Substitutions in a minibinder against a Paenibacillus sigma factor

The target is a sigma factor, or possibly one domain of it, from an unclassified Paenibacillus. Its binding site is mostly helical and combines hydrophobic side chains with charged ones and a short loop.

Target sequence: MNEMDIKPWLIRMSQGDEEAFRAVYDLTRDQAYGLIYYLAPNKQEVPDIMSEVYIELIKSLDNYEQGQKFSSWFNGLIIRQVRNWKRKSWLAKESYAGKGEGSIFRTASFGVGRSSIPPE

Starting 64-residue minibinder: MRRRSASRVERLLRRLARKKSPGMRRIARIFMRFVEREGSGEAGSEEDSDFRRFFFRLLRRLAR

Predicted structure:
Amino acid sequence: MNEMDIKPWLIRMSQGDEEAFRAVYDLTRDQAYGLIYYLAPNKQEVPDIMSEVYIELIKSLDNYEQGQKFSSWFNGLIIRQVRNWKRKSWLAKESYAGKGEGSIFRTASFGVGRSSIPPE
Amino acid sequence: MRRRSASRVERLLRRLARKKSPGMRRIARIFMRFVEREGSGEAGSEEDSDFRRFFFRLLRRLAR
Repeated sequence: MNEMDIKPWLIRMSQGDEEAFRAVYDLTRDQAYGLIYYLAPNKQEVPDIMSEVYIELIKSLDNYEQGQKFSSWFNGLIIRQVRNWKRKSWLAKESYAGKGEGSIFRTASFGVGRSSIPPE
Repeated sequence: MRRRSASRVERLLRRLARKKSPGMRRIARIFMRFVEREGSGEAGSEEDSDFRRFFFRLLRRLAR
């Protein structure tokens, strides 16, 4: 990506210009796709991770300082989003397992005075 | 496009535009412009199908 080509678009994009966002997408999508594809554990998830990356790009563009190489800053954003994606998948798995155990714990807190399972 | 469907997306985007975060307001401005273009009628070309599919995928994730 040519850093000089993208900078005017980034300024307009920071002001909410949709055409500028489209230009930034066109200039960066190959870089984003390649890095996400390399890092993603499941290649079928690449389009969804792409979406997360660009949502975060729009949200956090104020954190980009124009003296930095945008390609380097954007790579860091991509790596962070893939890491977040993996973590959310892991936490969802752990949350499911924990729900079963939480039910058993709540029964023990009540003691034996109330049936914890209605075996009827 | 039904007016009810456009109204739902518009309500989401107006809610985002009221956020104090500059980033969320920026999202609202960009997405409102896109939605206006898609709804205003002269958007008949299929040339931008890749960007349109990508943008609609963004919109769906934002609405979650």

All structures and outcomes here are computed rather than measured, so real binding may differ. Each mutant is made from the working design, the best so far, and compared with it.

Mutant 1. What does glutamine in place of Arg57, on the binder's third helix, do?

Prediction: Predicted binding is essentially unchanged, and the starting sequence remains the working design. Arginine lies against target Pro47 and Ser51 and forms a salt bridge with target Asp48, while glutamine only grazes Ser51. That bridge seems dispensable here, perhaps because binder Phe54 picks up contacts with target Met50 and Ser51.

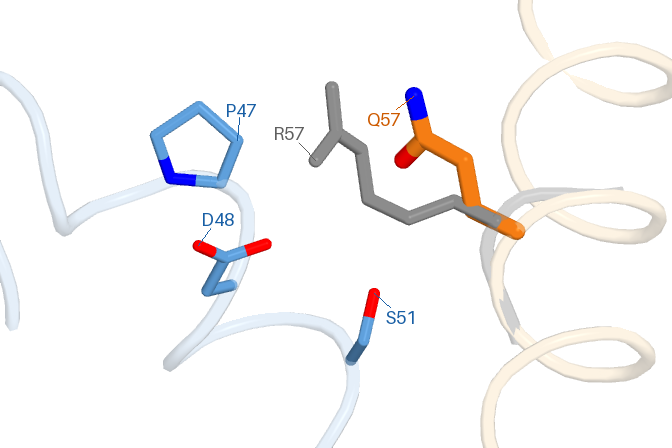
Glutamine (new, orange) in place of Arg57 (old, gray), with target Pro47, Asp48 and Ser51 in blue. Here and below, any dashes link polar atoms that lie close in one sampled model; some don't hold up in repeat predictions, and the text doesn't count them.

Mutant 2. What happens with glutamate in place of Arg26, valine in place of Ile30 and isoleucine in place of Leu58?

Prediction: This mutant is predicted to bind far more weakly and cannot be placed reliably on the target. Binder Arg26 had paired with target Asp62, which glutamate would probably repel. The other substitutions reshape side chains that met target Phe21, so any of the three may contribute.

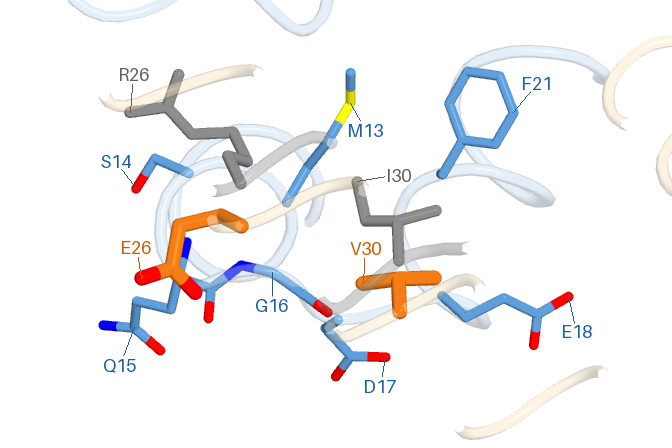
Glutamate in place of Arg26 and valine in place of Ile30, overlaid on the earlier pose beside target Ser14, Gly16 and Phe21.

Mutant 3. How does the second helix respond to phenylalanine in place of Met24, asparagine in place of Arg29 and tryptophan in place of Phe34?

Prediction: The modelled interaction gets weaker. Binder positions 24 and 34 keep their target partners, Lys59 and Glu18. Asparagine touches target Gly16 but lacks arginine's hydrogen bond to the target's Gln15 backbone. Binder Leu58 also loses target Phe21 and Ser51, suggesting a disturbance beyond the substituted helix.

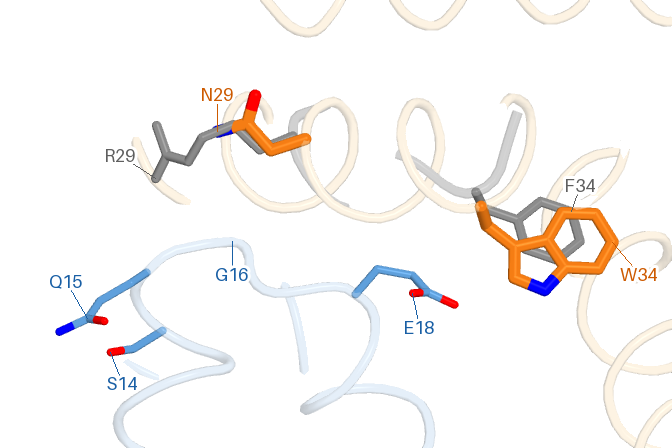
Asparagine in place of Arg29 and tryptophan in place of Phe34, with target Gln15, Gly16 and Glu18.

Mutant 4. What follows from leucine in place of Ile30, lysine in place of Arg33 and alanine in place of Arg37?

Prediction: Together they are expected to reduce affinity. Leucine trades target Phe21 for Asp17, lysine still meets target Glu18, and alanine gives up the salt bridge to that glutamate. Poorer hydrophobic fit and the lost charge pair are both plausible causes.

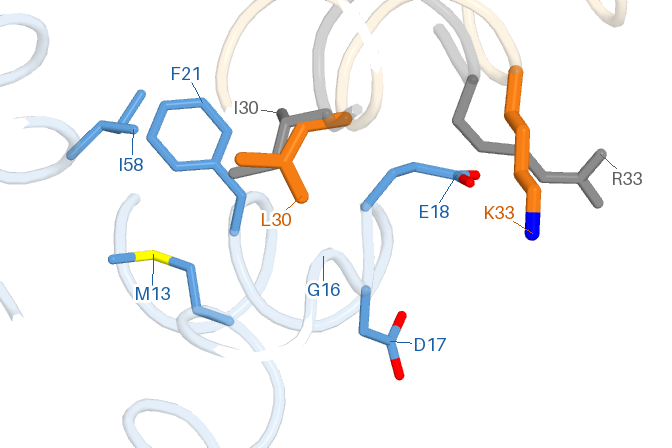
Leucine in place of Ile30 and lysine in place of Arg33, with target Asp17, Glu18 and Phe21.

Mutant 5. What is the effect of lysine in place of Arg26?

Prediction: Predicted binding is reduced. Lysine preserves the salt bridge to target Asp62 and the hydrogen bond to the target's Ser14 backbone, but loses the one to its Ile58 backbone. Charge alone appears insufficient: arginine's broad guanidinium group can donate hydrogen bonds across a wider span.

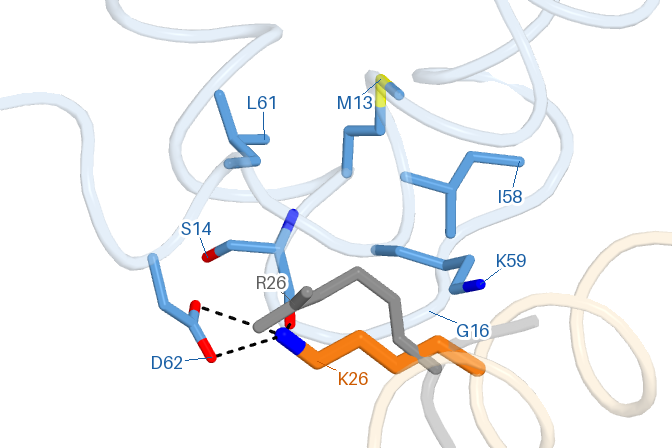
Lysine in place of Arg26, with target Ser14, Ile58 and Asp62.

Mutant 6. What about glutamate in place of Phe31, valine in place of Phe34 and methionine in place of Phe51?

Prediction: The mutant underperforms severely in silico, with no dependable bound arrangement. Binder Phe51 had covered target Phe21, Arg22 and Tyr25, binder Phe34 met target Glu18, and binder Phe31 only brushed target Ile58. Removing three rings while adding a charge may disrupt both the interface and the binder's own packing.

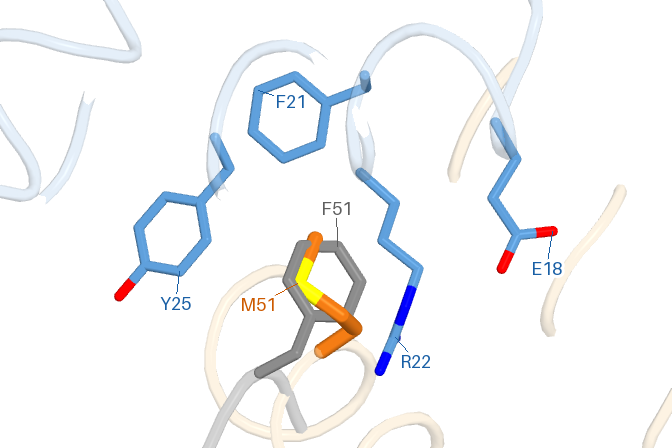
Methionine in place of Phe51, with target Phe21, Arg22 and Tyr25.

Mutant 7. How does the binder fare with lysine in place of Arg33, tyrosine in place of Phe34 and leucine in place of Phe51?

Prediction: It is predicted to bind more weakly. Lysine and tyrosine both maintain contact with target Glu18. Leucine keeps target Arg22 and Tyr25 but no longer reaches Phe21, which suggests, without isolating the cause, that this patch prefers an aromatic partner.

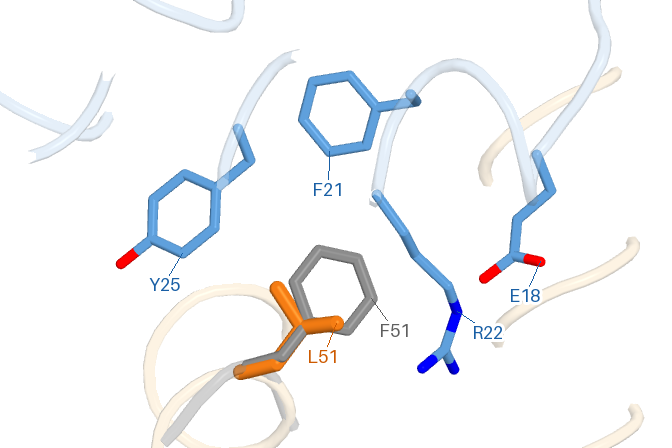
Leucine in place of Phe51, with target Phe21, Arg22 and Tyr25.

Mutant 8. What does lysine in place of Ile30 do?

Prediction: This substitution is expected to reduce affinity. Isoleucine nestles among target Gly16, Glu18, Phe21 and Ile58, whereas lysine retains only Glu18. Binder Arg26, one helical turn away, also loses both hydrogen bonds to the target backbone. A charged side chain probably suits this partly hydrophobic spot poorly and unsettles its neighbor.

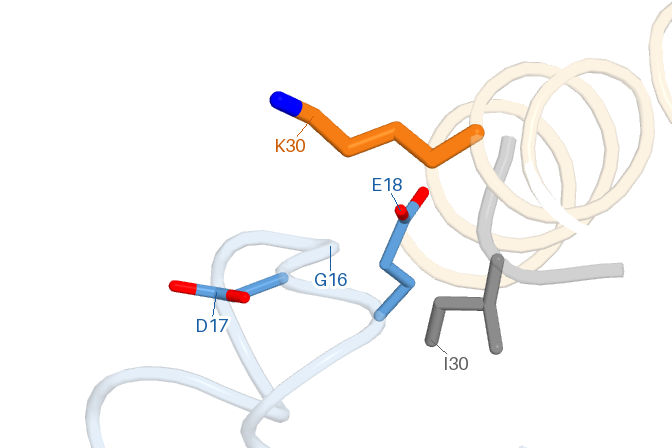
Lysine in place of Ile30, with the old binder overlaid on the new pose beside target Gly16, Asp17 and Glu18.

Mutant 9. What comes of phenylalanine in place of Arg26?

Prediction: The modelled interaction weakens. The ring finds target Met13, Gly16, Asp17, Phe21 and Ile58, but cannot reproduce arginine's hydrogen bonds or salt bridge. Binder Ile30 also loses target Gly16 and Ile58. The new packing apparently fails to repay these losses.

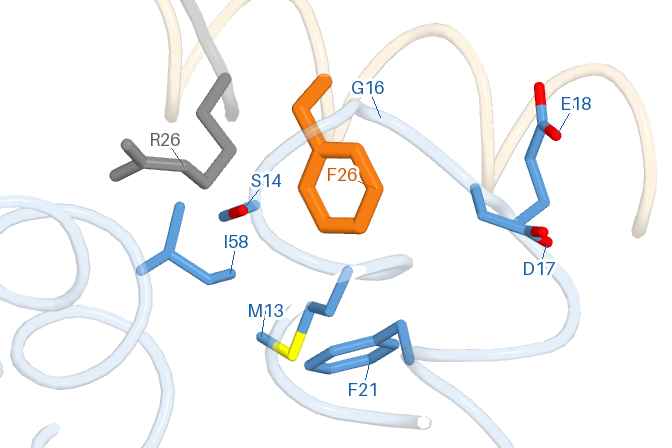
Phenylalanine in place of Arg26, with target Met13, Phe21 and Ile58.

Mutant 10. How does the third helix respond to leucine in place of Asp48, isoleucine in place of Asp50 and tyrosine in place of Phe55?

Prediction: Predicted binding is reduced. The binder's aspartates had formed salt bridges with target Arg22 and Arg29 and a hydrogen bond with target Tyr25, none of which hydrocarbon side chains can supply. Tyrosine also loses phenylalanine's contact with target Phe21. A new bridge from binder Arg53 to target Asp48 seems too little compensation.

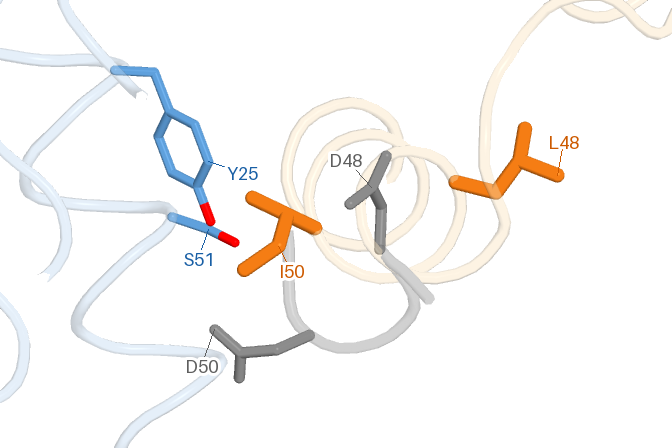
Leucine in place of Asp48 and isoleucine in place of Asp50, with the old binder overlaid on the new pose beside target Tyr25 and Ser51.

Mutant 11. What happens with phenylalanine in place of Met24, leucine in place of Ile30 and tyrosine in place of Phe34?

Prediction: This combination underperforms in silico. Neither new ring holds a lasting contact, whereas their predecessors met target Lys59 and Glu18. Leucine gains target Asp17 but loses Ile58, so the second helix may sit less snugly overall.

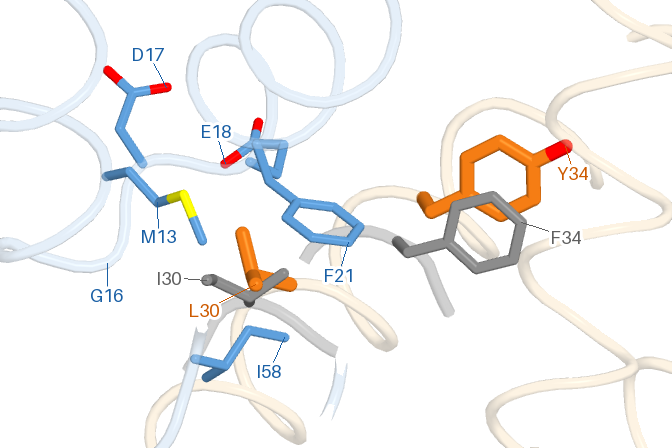
Leucine in place of Ile30 and tyrosine in place of Phe34, with target Asp17, Glu18 and Ile58.

Mutant 12. What is the effect of methionine in place of Leu58, on the third helix?

Prediction: The mutant is predicted to bind more tightly and becomes the working design. Methionine keeps leucine's contacts with target Phe21, Ser51 and Ile55 and adds Tyr54. Its longer, flexible side chain probably fits this hydrophobic surface better. Nearby, binder Phe54 exchanges target Phe21 for Met50 and Ser51, while binder Arg29 loses its hydrogen bond to target Gln15.

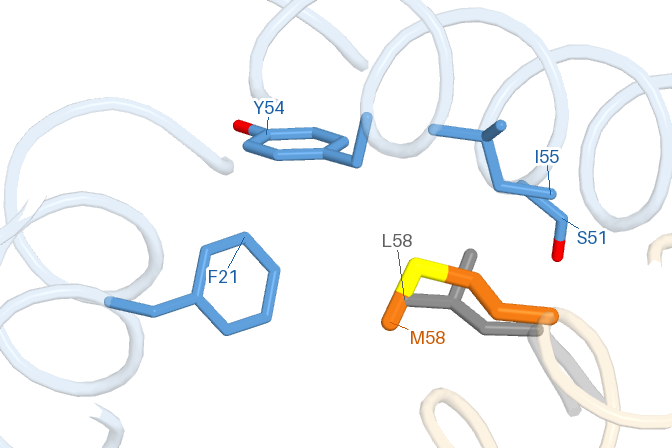
Methionine in place of Leu58, with target Phe21, Ser51, Tyr54 and Ile55.

Mutant 13. What follows from leucine in place of Ile30, tyrosine in place of Phe34 and alanine in place of Arg57?

Prediction: The modelled interaction gets much weaker. Leucine swaps target Phe21 for Asp17, and position 34 only skims target Glu18 before and after. Alanine forfeits the bridge to target Asp48 and most of arginine's packing. Since glutamine was tolerated there earlier, the missing bridge alone is unlikely to explain the drop.

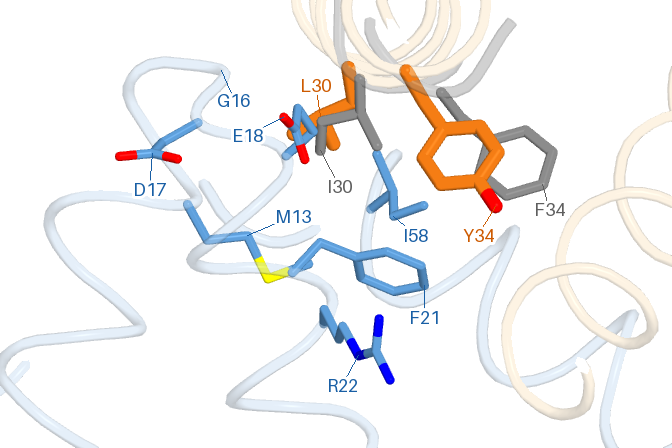
Leucine in place of Ile30 and tyrosine in place of Phe34, with target Asp17, Glu18 and Phe21.

Mutant 14. What about glutamate in place of Met24, tryptophan in place of Arg26 and glutamate in place of Arg61?

Prediction: These substitutions are expected to reduce affinity sharply, and no trustworthy complex emerges. Binder Arg61 had bridged target Asp48 and Glu52 and rested against Trp85, so glutamate there would likely face repulsion. Losing Arg26's polar network and Met24's contact with target Lys59 may add to the damage.

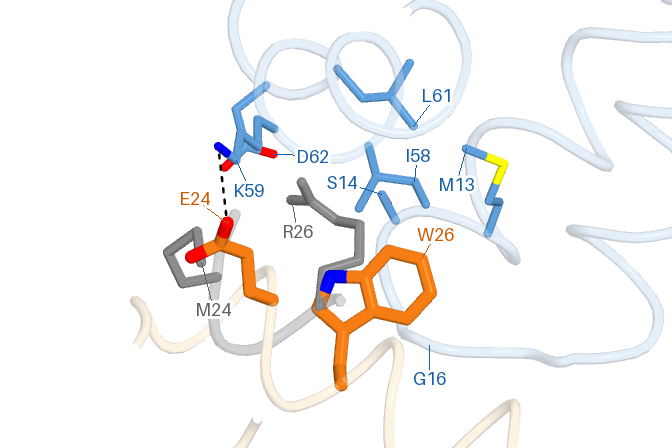
Tryptophan in place of Arg26 and glutamate in place of Met24, with target Ser14, Lys59 and Asp62.

Mutant 15. What does alanine in place of Phe34 do?

Prediction: Predicted binding is reduced. The local contacts do not explain this, since alanine touches target Glu18, which the ring only grazed. Binder Phe55 does lose target Phe21, so the ring may help position other binder side chains.

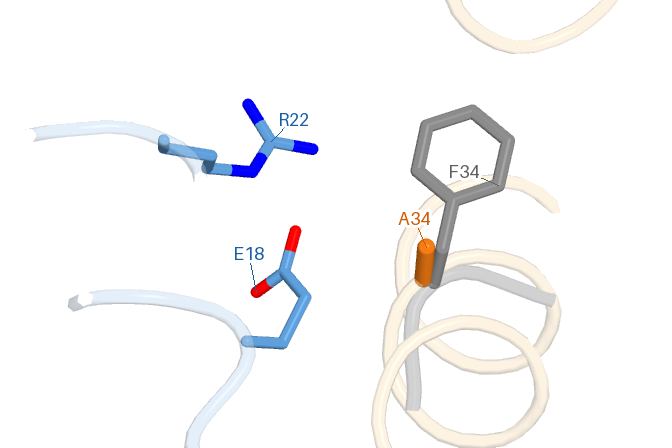
Alanine in place of Phe34, with target Glu18 and Arg22.

Mutant 16. How does the binder fare with leucine in place of each of Met32, Val35 and Phe54?

Prediction: It performs about equally in silico, so these substitutions are not carried forward. Binder positions 32 and 35 make no persistent target contact in either form. At position 54, leucine meets the same target residues as phenylalanine, Tyr25, Met50, Ser51 and Tyr54, suggesting that a ring is optional there.

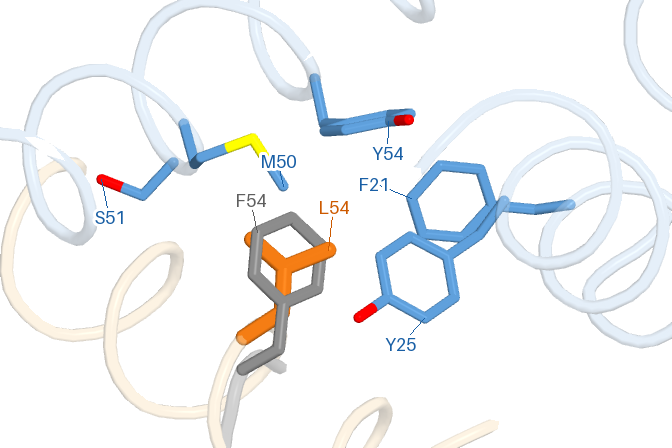
Leucine in place of Phe54, with target Tyr25, Met50, Ser51 and Tyr54.

Mutant 17. What happens with alanine in place of Arg29, glycine in place of Arg33 and tyrosine in place of Phe51?

Prediction: The modelled interaction gets stronger, and all three enter the working design. Tyrosine preserves the ring's contacts with target Phe21, Arg22 and Tyr25 and adds a hydrogen bond to Glu18. Alanine still touches target Gly16, while glycine largely gives up Glu18. The new hydroxyl is a plausible cause, though no mutant tests it alone.

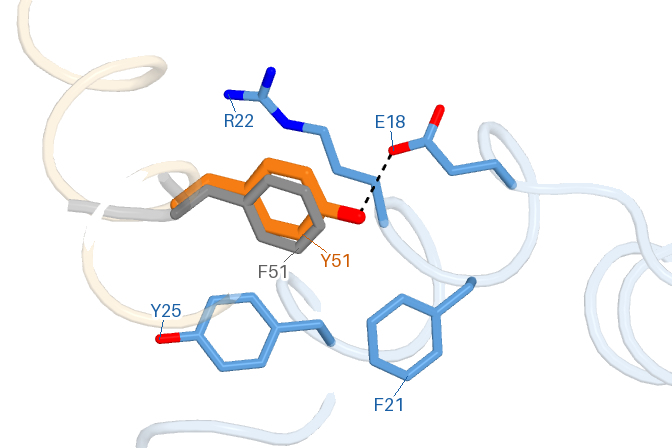
Tyrosine in place of Phe51, with target Glu18, Phe21, Arg22 and Tyr25.

The best design is mutant 17, which combines Ala29, Gly33 and Tyr51 with the earlier Met58. It is predicted to bind far more tightly than the starting design, and its interface is modelled with confidence.

Final sequence: MRRRSASRVERLLRRLARKKSPGMRRIAAIFMGFVEREGSGEAGSEEDSDYRRFFFRMLRRLAR

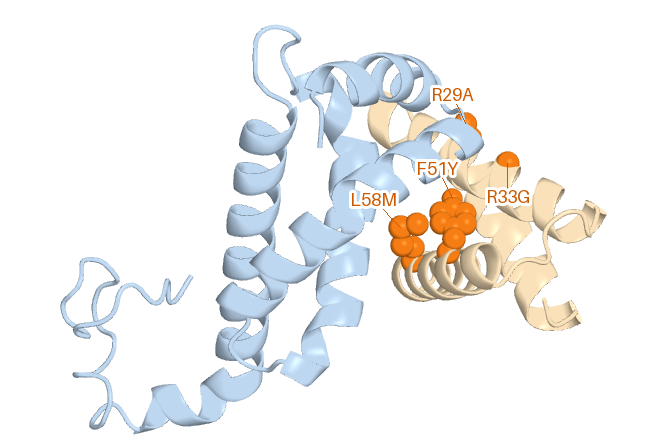
The whole final complex, with the target pale blue, the binder pale orange and side chains that differ from the start as orange spheres.

What does this target want from a binder? The predictions favor two helices that gather hydrophobic side chains around target Phe21, flanked by complementary charges. On the binder's second helix, they favor arginine at 26, to link the target's backbone and Asp62, and isoleucine at 30, to touch both target Phe21 and Ile58. Phenylalanine is preferred to alanine at binder position 34.

On the binder's third helix, they favor methionine at 58 and an aromatic ring at 51, where tyrosine can also reach target Glu18. Binder position 54 appears to accept leucine and 57 glutamine, while 29 and 33 can be small. The best design also retains salt bridges from binder Arg37 and Arg61 to acidic target residues, and from binder Asp48 to target Arg22, although none is tested singly.

The predictions argue against lysine or phenylalanine at binder position 26 and lysine at 30. Less directly, from combined substitutions, they discourage leucine at 30, removing the ring at 51, hydrophobic replacements for the aspartates at 48 and 50, and glutamate at 26 or 61, where the target is already negatively charged.